# Nanobody designs against a DUF3224 protein

The target is a DUF3224 domain-containing protein from *Saccharophagus degradans*.

Target sequence: MQIKGTFNVSQWQETTHVEAPRKMSSAKVQYQLAGDIEGVTDIVYAMCYLSESQAVFQGVHQVSAIINGKKGTFAMLENGEFIAPATSGTWQIVKGSGTEELTNIAGEGTFKAEHGGEMKYELNIRV

Starting nanobody, numbered sequentially along the chain: QVQLQESGGGLVQTGGSLRLSCKASGRTSSIKINAWSRQAPGKQREFVASIMKSFGIAYYSGSVKGRFTVSRDNAKETVYLQMNDLKPEDSAVYYCAALGDDNWDPDSDDYDYWGRGTQVTVSS

Backbone model:
Amino acid sequence: MQIKGTFNVSQWQETTHVEAPRKMSSAKVQYQLAGDIEGVTDIVYAMCYLSESQAVFQGVHQVSAIINGKKGTFAMLENGEFIAPATSGTWQIVKGSGTEELTNIAGEGTFKAEHGGEMKYELNIRV
Amino acid sequence: QVQLQESGGGLVQTGGSLRLSCKASGRTSSIKINAWSRQAPGKQREFVASIMKSFGIAYYSGSVKGRFTVSRDNAKETVYLQMNDLKPEDSAVYYCAALGDDNWDPDSDDYDYWGRGTQVTVSS
Repeated sequence: MQIKGTFNVSQWQETTHVEAPRKMSSAKVQYQLAGDIEGVTDIVYAMCYLSESQAVFQGVHQVSAIINGKKGTFAMLENGEFIAPATSGTWQIVKGSGTEELTNIAGEGTFKAEHGGEMKYELNIRV
Repeated sequence: QVQLQESGGGLVQTGGSLRLSCKASGRTSSIKINAWSRQAPGKQREFVASIMKSFGIAYYSGSVKGRFTVSRDNAKETVYLQMNDLKPEDSAVYYCAALGDDNWDPDSDDYDYWGRGTQVTVSS
């Protein structure tokens, strides 16, 4: 089934590990998810900045959510890139990570955001 | 060690638009987050919008979401606030702010650096 929505930053805590020649950092981040996913995701990112206008990143999510009236948690793997003015990437649900009513959740999708704009997701899931 | 200079304030009619600018100088490489707050006479300063220097991720107060857009020109070290569909209740002194800390609470008003402010007045 296809699910869609938006997300907003509620926390961002970044630590730089390498300053030069390319900045590398990690971040503890939280998003509020709205739309077909109603919940929160806590993320740990690893990021490499190629310039002020270009970066790549990977993250691991722990999502706590209600989807179509079913409550539970699951993990996702994220791969993403920033190429100004847009940020985009993929979300992959970790098979076997679901709990409660989402025990069998699986799927994948994409997200995107433009500079200063709305952050959007689309996933195809199996519950 | 960061100086912030706002510009672009003025008088505008209800329903009109203004664009505020905030130029940063000094140790601008230390800036992680930019923000706009505002203060009307007799009221506490309130959060308007914030934007991450990296990635361009932004957050808006409920009162301005959909009408205001924050953006950043990294080459010019300048932050903008595009204000559309202005209302009398948007009248205030608008302050630019910046944070050098990697700990970001998007709707916080707790910033390291503040500008002197620019007046926006929206007439009926």

All structures and binding effects described here are computed, not measured.

## Design 1: Asp102Asn

Asp102, in the nanobody's CDR3, lies against target Glu14, bringing like charges together. With asparagine here, predicted binding is stronger. Asn102 keeps the contact with Glu14, and its similarly sized but neutral side chain probably relieves the repulsion. This design becomes the baseline.

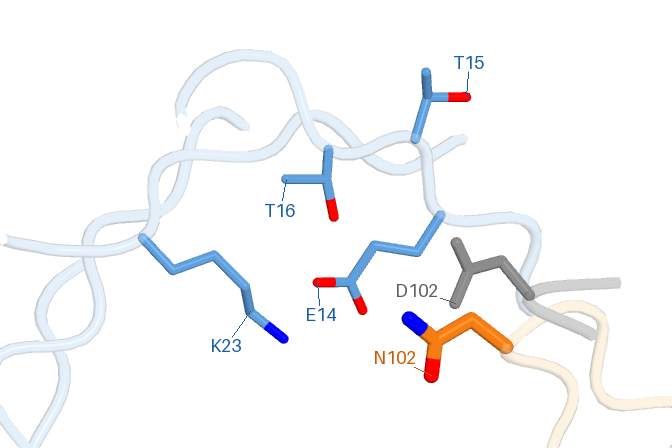
Asp102Asn near target Glu14, Thr15, Thr16 and Lys23, with the old side chain gray, the new one orange and target residues blue. Only one of the repeated predictions is pictured each time, with dashes for its possible hydrogen bonds; a bond that most other predictions lack is treated as absent in the text.

## Design 2: Phe55Asp + Ile57Leu

Both positions are in CDR2. Phe55 sits in a largely hydrophobic patch formed by target Trp12, Met47, Tyr49, Ala55, Phe57 and Phe82, while Ile57 touches target Trp12 and Met119. Predicted affinity decreases sharply, and no reliable binding arrangement emerges. A carboxylate is probably a poor match for that patch, although the two substitutions cannot be judged separately. Neither is kept.

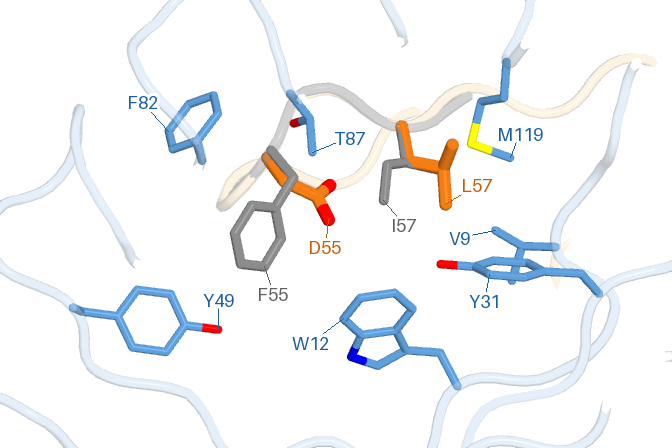
Phe55Asp + Ile57Leu laid onto the earlier design's pose, near target Trp12, Tyr49, Phe82 and Met119.

## Design 3: Phe55Thr

Threonine replaces the nanobody's Phe55, whose ring contacts target Trp12, Tyr49, Phe82 and their neighbors. Predicted binding is much weaker, and the nanobody's placement becomes uncertain. A short, partly polar side chain probably cannot cover the surface the ring does. The baseline keeps Phe55.

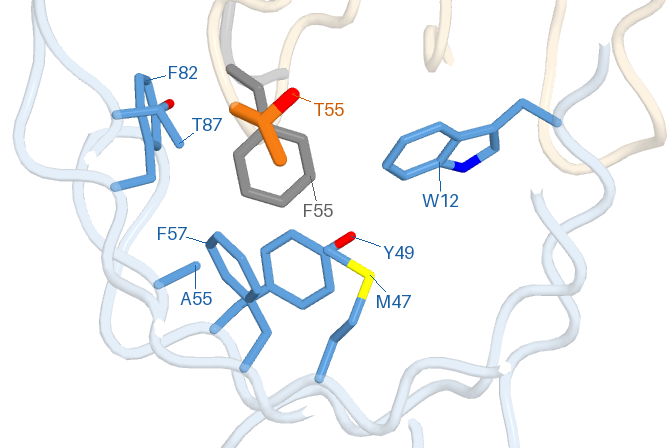
Phe55Thr among target Trp12, Met47, Tyr49, Phe57 and Phe82.

## Design 4: Asp105Ile

Asp105, in CDR3, only grazes target Ser10. With isoleucine, predicted binding is essentially unchanged. Ile105 is just as marginal to the interface, which may explain why swapping a charge for a hydrophobic group matters so little. Elsewhere, nanobody Phe55 loses its contact with target Phe57. The baseline stays as it is.

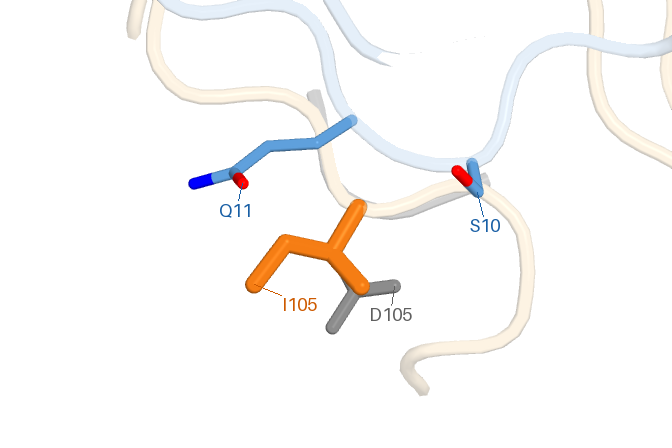
Asp105Ile beside target Ser10 and Gln11.

## Design 5: Phe55Met

Methionine takes the place of nanobody Phe55 in the target's patch around Trp12, Met47 and Phe82. The substitution is predicted to impair binding severely, leaving no well-defined complex, and is dropped. Hydrophobicity alone seems insufficient: a flexible chain may be a poor stand-in for a flat ring among the target's aromatic residues.

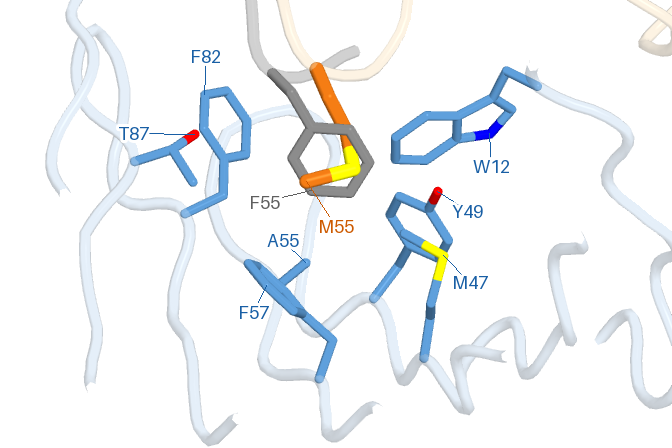
Phe55Met among target Trp12, Met47, Tyr49, Phe57 and Phe82.

## Design 6: Met52Phe + Phe55Arg

In CDR2, Met52 rests on target Trp12, and Phe55 occupies the adjoining hydrophobic patch. With both substitutions, predicted binding is reduced, and the baseline stands.

The nanobody now docks differently. Its Phe52 meets target Phe82, Ala84 and Pro85. Its Arg55 lies along target Trp12, Phe57, Phe82, Thr87, Phe111 and Met119, hydrogen-bonds to Tyr31, Tyr45 and Thr87, and forms a salt bridge with Glu78. These interactions apparently do not make up for the original fit, though the loss cannot be assigned to either substitution.

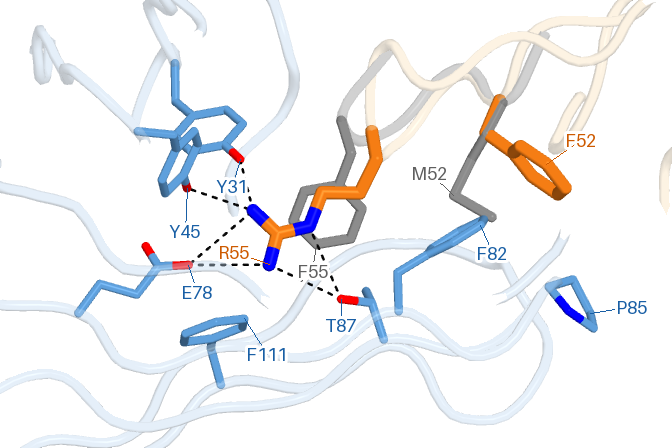
Met52Phe + Phe55Arg with the old binder laid onto the new pose, near target Tyr31, Tyr45, Glu78, Phe82, Pro85 and Thr87.

## Design 7: Phe55Val

Valine replaces the nanobody ring that spans target Trp12, Met47, Tyr49 and Phe82. Predicted affinity decreases steeply, with no dependable docking position. Valine is nonpolar but probably too short to reach across this patch. Phe55 remains in the baseline.

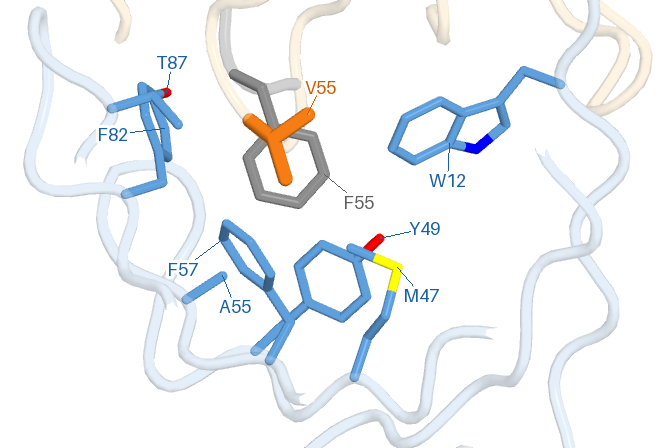
Phe55Val among target Trp12, Met47, Tyr49, Phe57 and Phe82.

## Design 8: Phe55Glu

Nanobody Phe55, surrounded by the target's aromatic side chains and Met47, becomes glutamate. Predicted binding is far weaker, and the complex cannot be modelled with confidence. The likely costs are the lost ring contacts and the removal of water from a charged group. The substitution is discarded.

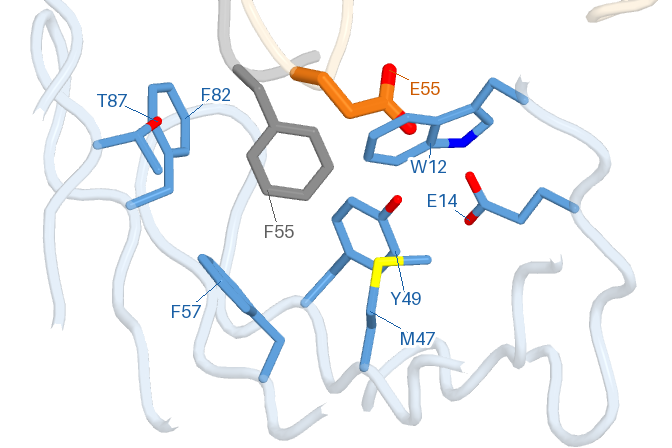
Phe55Glu laid onto the earlier design's pose, near target Trp12, Glu14, Met47, Tyr49 and Phe82.

## Design 9: Asp105Ser

Serine replaces CDR3 Asp105, which makes only glancing contact with target Ser10. Predicted binding is greatly reduced, and no clear binding mode remains. The contacts do not explain this, especially as isoleucine is tolerated here. The baseline retains Asp105.

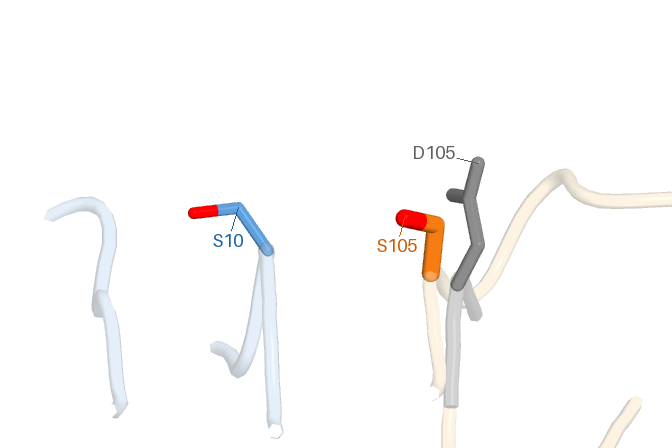
Asp105Ser beside target Ser10.

## Design 10: Met52Thr + Phe55Trp

Nanobody Met52 contacts target Trp12, as does Phe55 within its wider hydrophobic patch. Together, the substitutions are predicted to impair binding heavily, and the nanobody has no settled position. Tryptophan may be too bulky, or threonine too short to reach Trp12; this design cannot distinguish the two. Both are left behind.

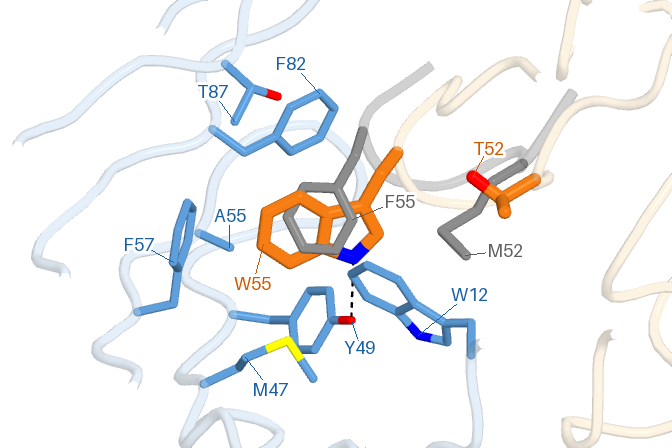
Met52Thr + Phe55Trp near target Trp12, Met47, Tyr49, Phe57 and Phe82.

## Design 11: Asn103Arg + Asp105Gln

In CDR3, Asn103 lightly touches target Trp12, Gln13 and Glu14, and Asp105 skims target Ser10. Predicted affinity decreases greatly, and the modelled complex is unreliable. Such light contacts offer little explanation. The substitutions flank nanobody Trp104, which pairs with the backbone of target Trp12 in the starting design, so either might disturb that part of the loop. The baseline is unchanged.

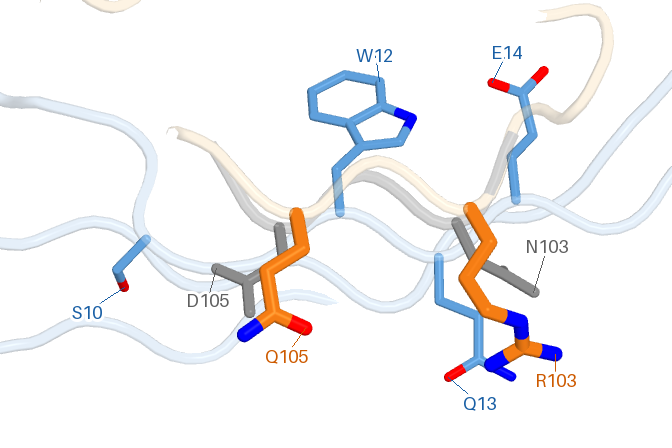
Asn103Arg + Asp105Gln near target Ser10, Trp12, Gln13 and Glu14.

## Design 12: Ser54Phe + Asp105Ile

CDR2 Ser54 just reaches target Tyr49, and CDR3 Asp105 just reaches target Ser10. For this pair, predicted binding is improved.

Nanobody Phe54 spreads over target Tyr49, Glu52, Gln54, Ala55 and Phe82, while Ile105 stays peripheral. As in design 4, nanobody Phe55 no longer touches target Phe57. Since Asp105Ile alone makes no clear difference, the gain probably comes from the new ring covering surface that serine leaves unused. Both substitutions enter the baseline.

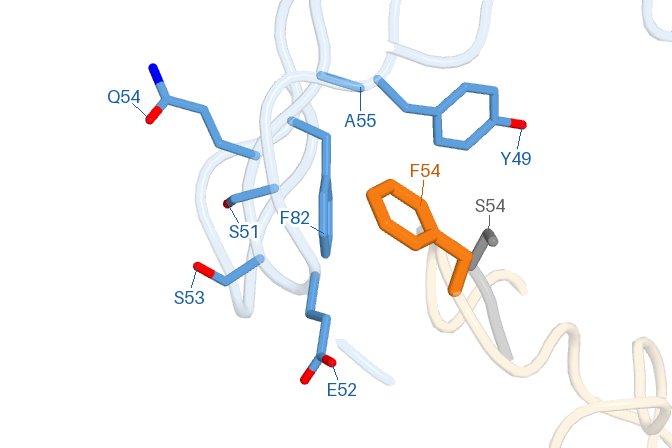
Ser54Phe near target Tyr49, Glu52, Gln54, Ala55 and Phe82.

## Design 13: Phe54Ser + Asn103Asp

In the baseline, nanobody Phe54 covers target Tyr49, Glu52, Gln54, Ala55 and Phe82, and nanobody Asn103 rests against target Gln13. With both replaced, predicted binding is much weaker and no trustworthy arrangement is found.

Losing the ring presumably gives back the earlier gain, but design 4 also has Ser54 and docks without trouble. It differs from this design only at position 103, which implicates the aspartate, perhaps through repulsion from nearby target Glu14. Neither substitution is kept.

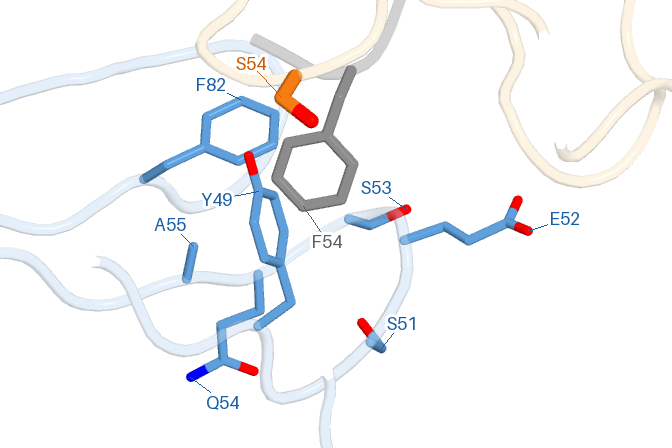
Phe54Ser near target Tyr49, Glu52, Gln54, Ala55 and Phe82.

## Design 14: Leu99Lys

Leu99, in CDR3, has no persistent contact with the target. With lysine, predicted affinity increases. Lys99 makes no lasting contact either, and a backbone hydrogen bond between nanobody Asn102 and target Glu14 disappears, so the contacts do not account for the gain. An indirect effect on loop shape or overall charge is possible. Lys99 joins the baseline.

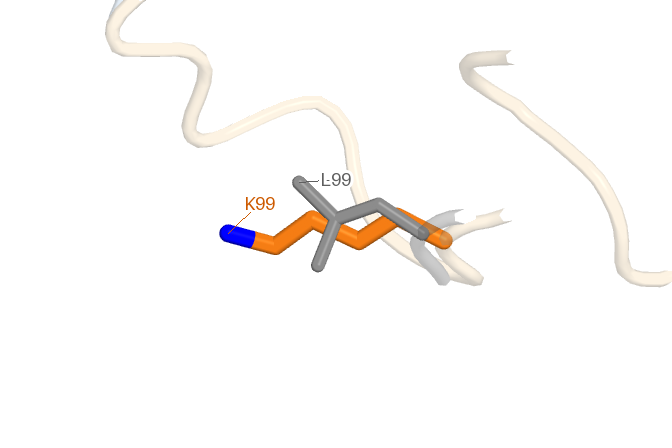
Leu99Lys, with no target residue close enough to be drawn.

## Design 15: Asn102Ala

Nanobody Asn102 lies against target Glu14 and still makes a hydrogen bond to it. Alanine leaves predicted binding about the same. Ala102 only brushes target Trp12, Gln13 and Glu14, which suggests that the hydrogen bond adds little and that design 1 gains mainly by removing a negative charge. The baseline keeps Asn102.

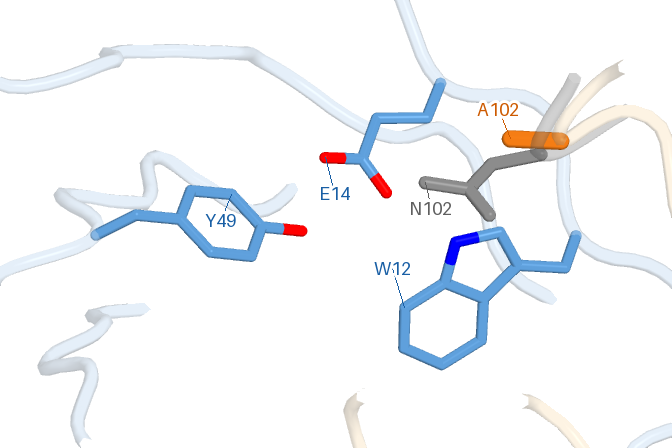
Asn102Ala near target Trp12, Glu14 and Tyr49.

## Design 16: Ile51His

Ile51, in CDR2, sits against target His115. Histidine here is predicted to impair binding. His51 makes only slight contact with His115, and the backbone hydrogen bond linking framework Arg72 to that target residue is lost. The branched, nonpolar isoleucine probably seats this target loop better than a polar ring does, and it stays in the baseline.

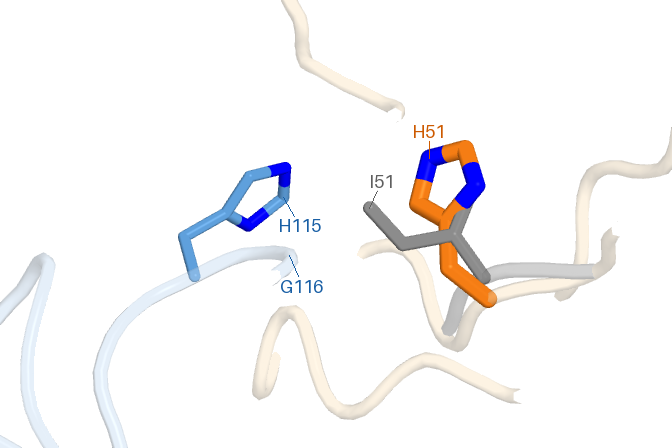
Ile51His beside target His115 and Gly116.

## Design 17: Asn102His

Histidine replaces nanobody Asn102, the hydrogen-bonding neighbor of target Glu14. Predicted binding is weaker. His102 loses Glu14 and only grazes target Trp12. Because alanine also gives up the hydrogen bond without a clear cost, the ring's bulk or shape is the likelier problem. Asn102 is retained.

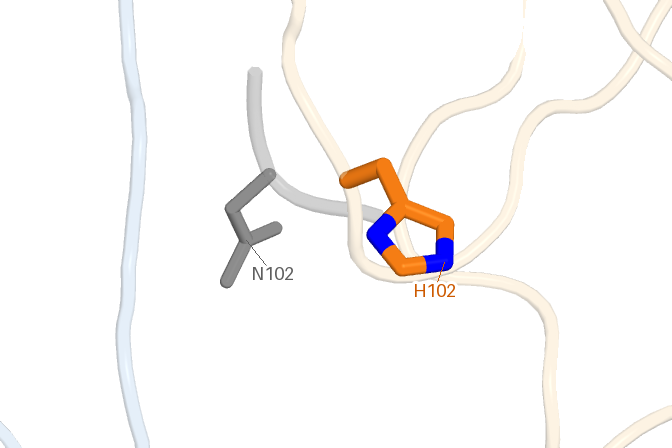
Asn102His with the old binder laid onto the new pose and no target residue close enough to be drawn.

## Design 18: Phe55Gly

Nanobody Phe55, which in this baseline contacts target Trp12, Met47, Tyr49 and Phe82, becomes glycine. Predicted affinity decreases sharply. Gly55 has only faint contact with target Phe82 and Thr87. The patch is probably left largely unfilled, and the neighboring nanobody Phe54 does not appear to compensate. The baseline stands.

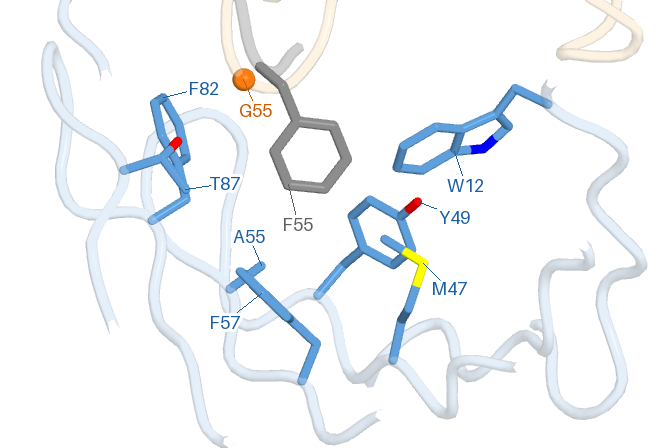
Phe55Gly among target Trp12, Met47, Tyr49, Phe82 and Thr87.

## The final design

Design 14 is the best overall, carrying Ser54Phe + Leu99Lys + Asp102Asn + Asp105Ile. Its predicted binding is much stronger than that of the starting nanobody, and its interface is modelled with confidence.

Final sequence: QVQLQESGGGLVQTGGSLRLSCKASGRTSSIKINAWSRQAPGKQREFVASIMKFFGIAYYSGSVKGRFTVSRDNAKETVYLQMNDLKPEDSAVYYCAAKGDNNWIPDSDDYDYWGRGTQVTVSS

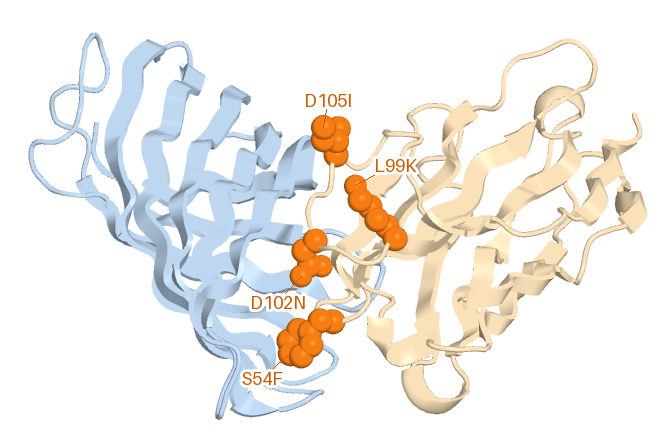
The whole final complex, with the target pale blue, the nanobody pale orange and the side chains that differ from the start as orange spheres.

## What this target wants from a binder

The predictions favor adjacent phenylalanines in CDR2. Nanobody Phe55 covers target Trp12, Met47, Tyr49 and Phe82, and Phe54 extends that coverage toward target Glu52, Gln54 and Ala55. Every design that replaces Phe55 has weaker predicted binding, although aspartate, arginine and tryptophan are tried only alongside a second substitution.

Nonpolar side chains support this core. Nanobody Ile51 is favored over histidine against target His115, while Met52 and Ile57, never varied alone, meet target Trp12. Nanobody Gly56 and Tyr60 hydrogen-bond to the backbone of target Gly116, and Arg72 links to target His115.

In CDR3, Trp104 and Pro106 lie along the target strand bearing Val9, Ser10 and Trp12, though neither is varied. Near target Glu14, the predictions favor modestly sized, neutral side chains: asparagine or alanine at nanobody position 102, and asparagine at 103. They also favor lysine at 99 and accept aspartate or isoleucine at 105, for reasons the contacts do not reveal. They argue against aspartate at 102 or 103, histidine at 51 or 102, serine at 105 and, most consistently, giving up the phenylalanine at 55.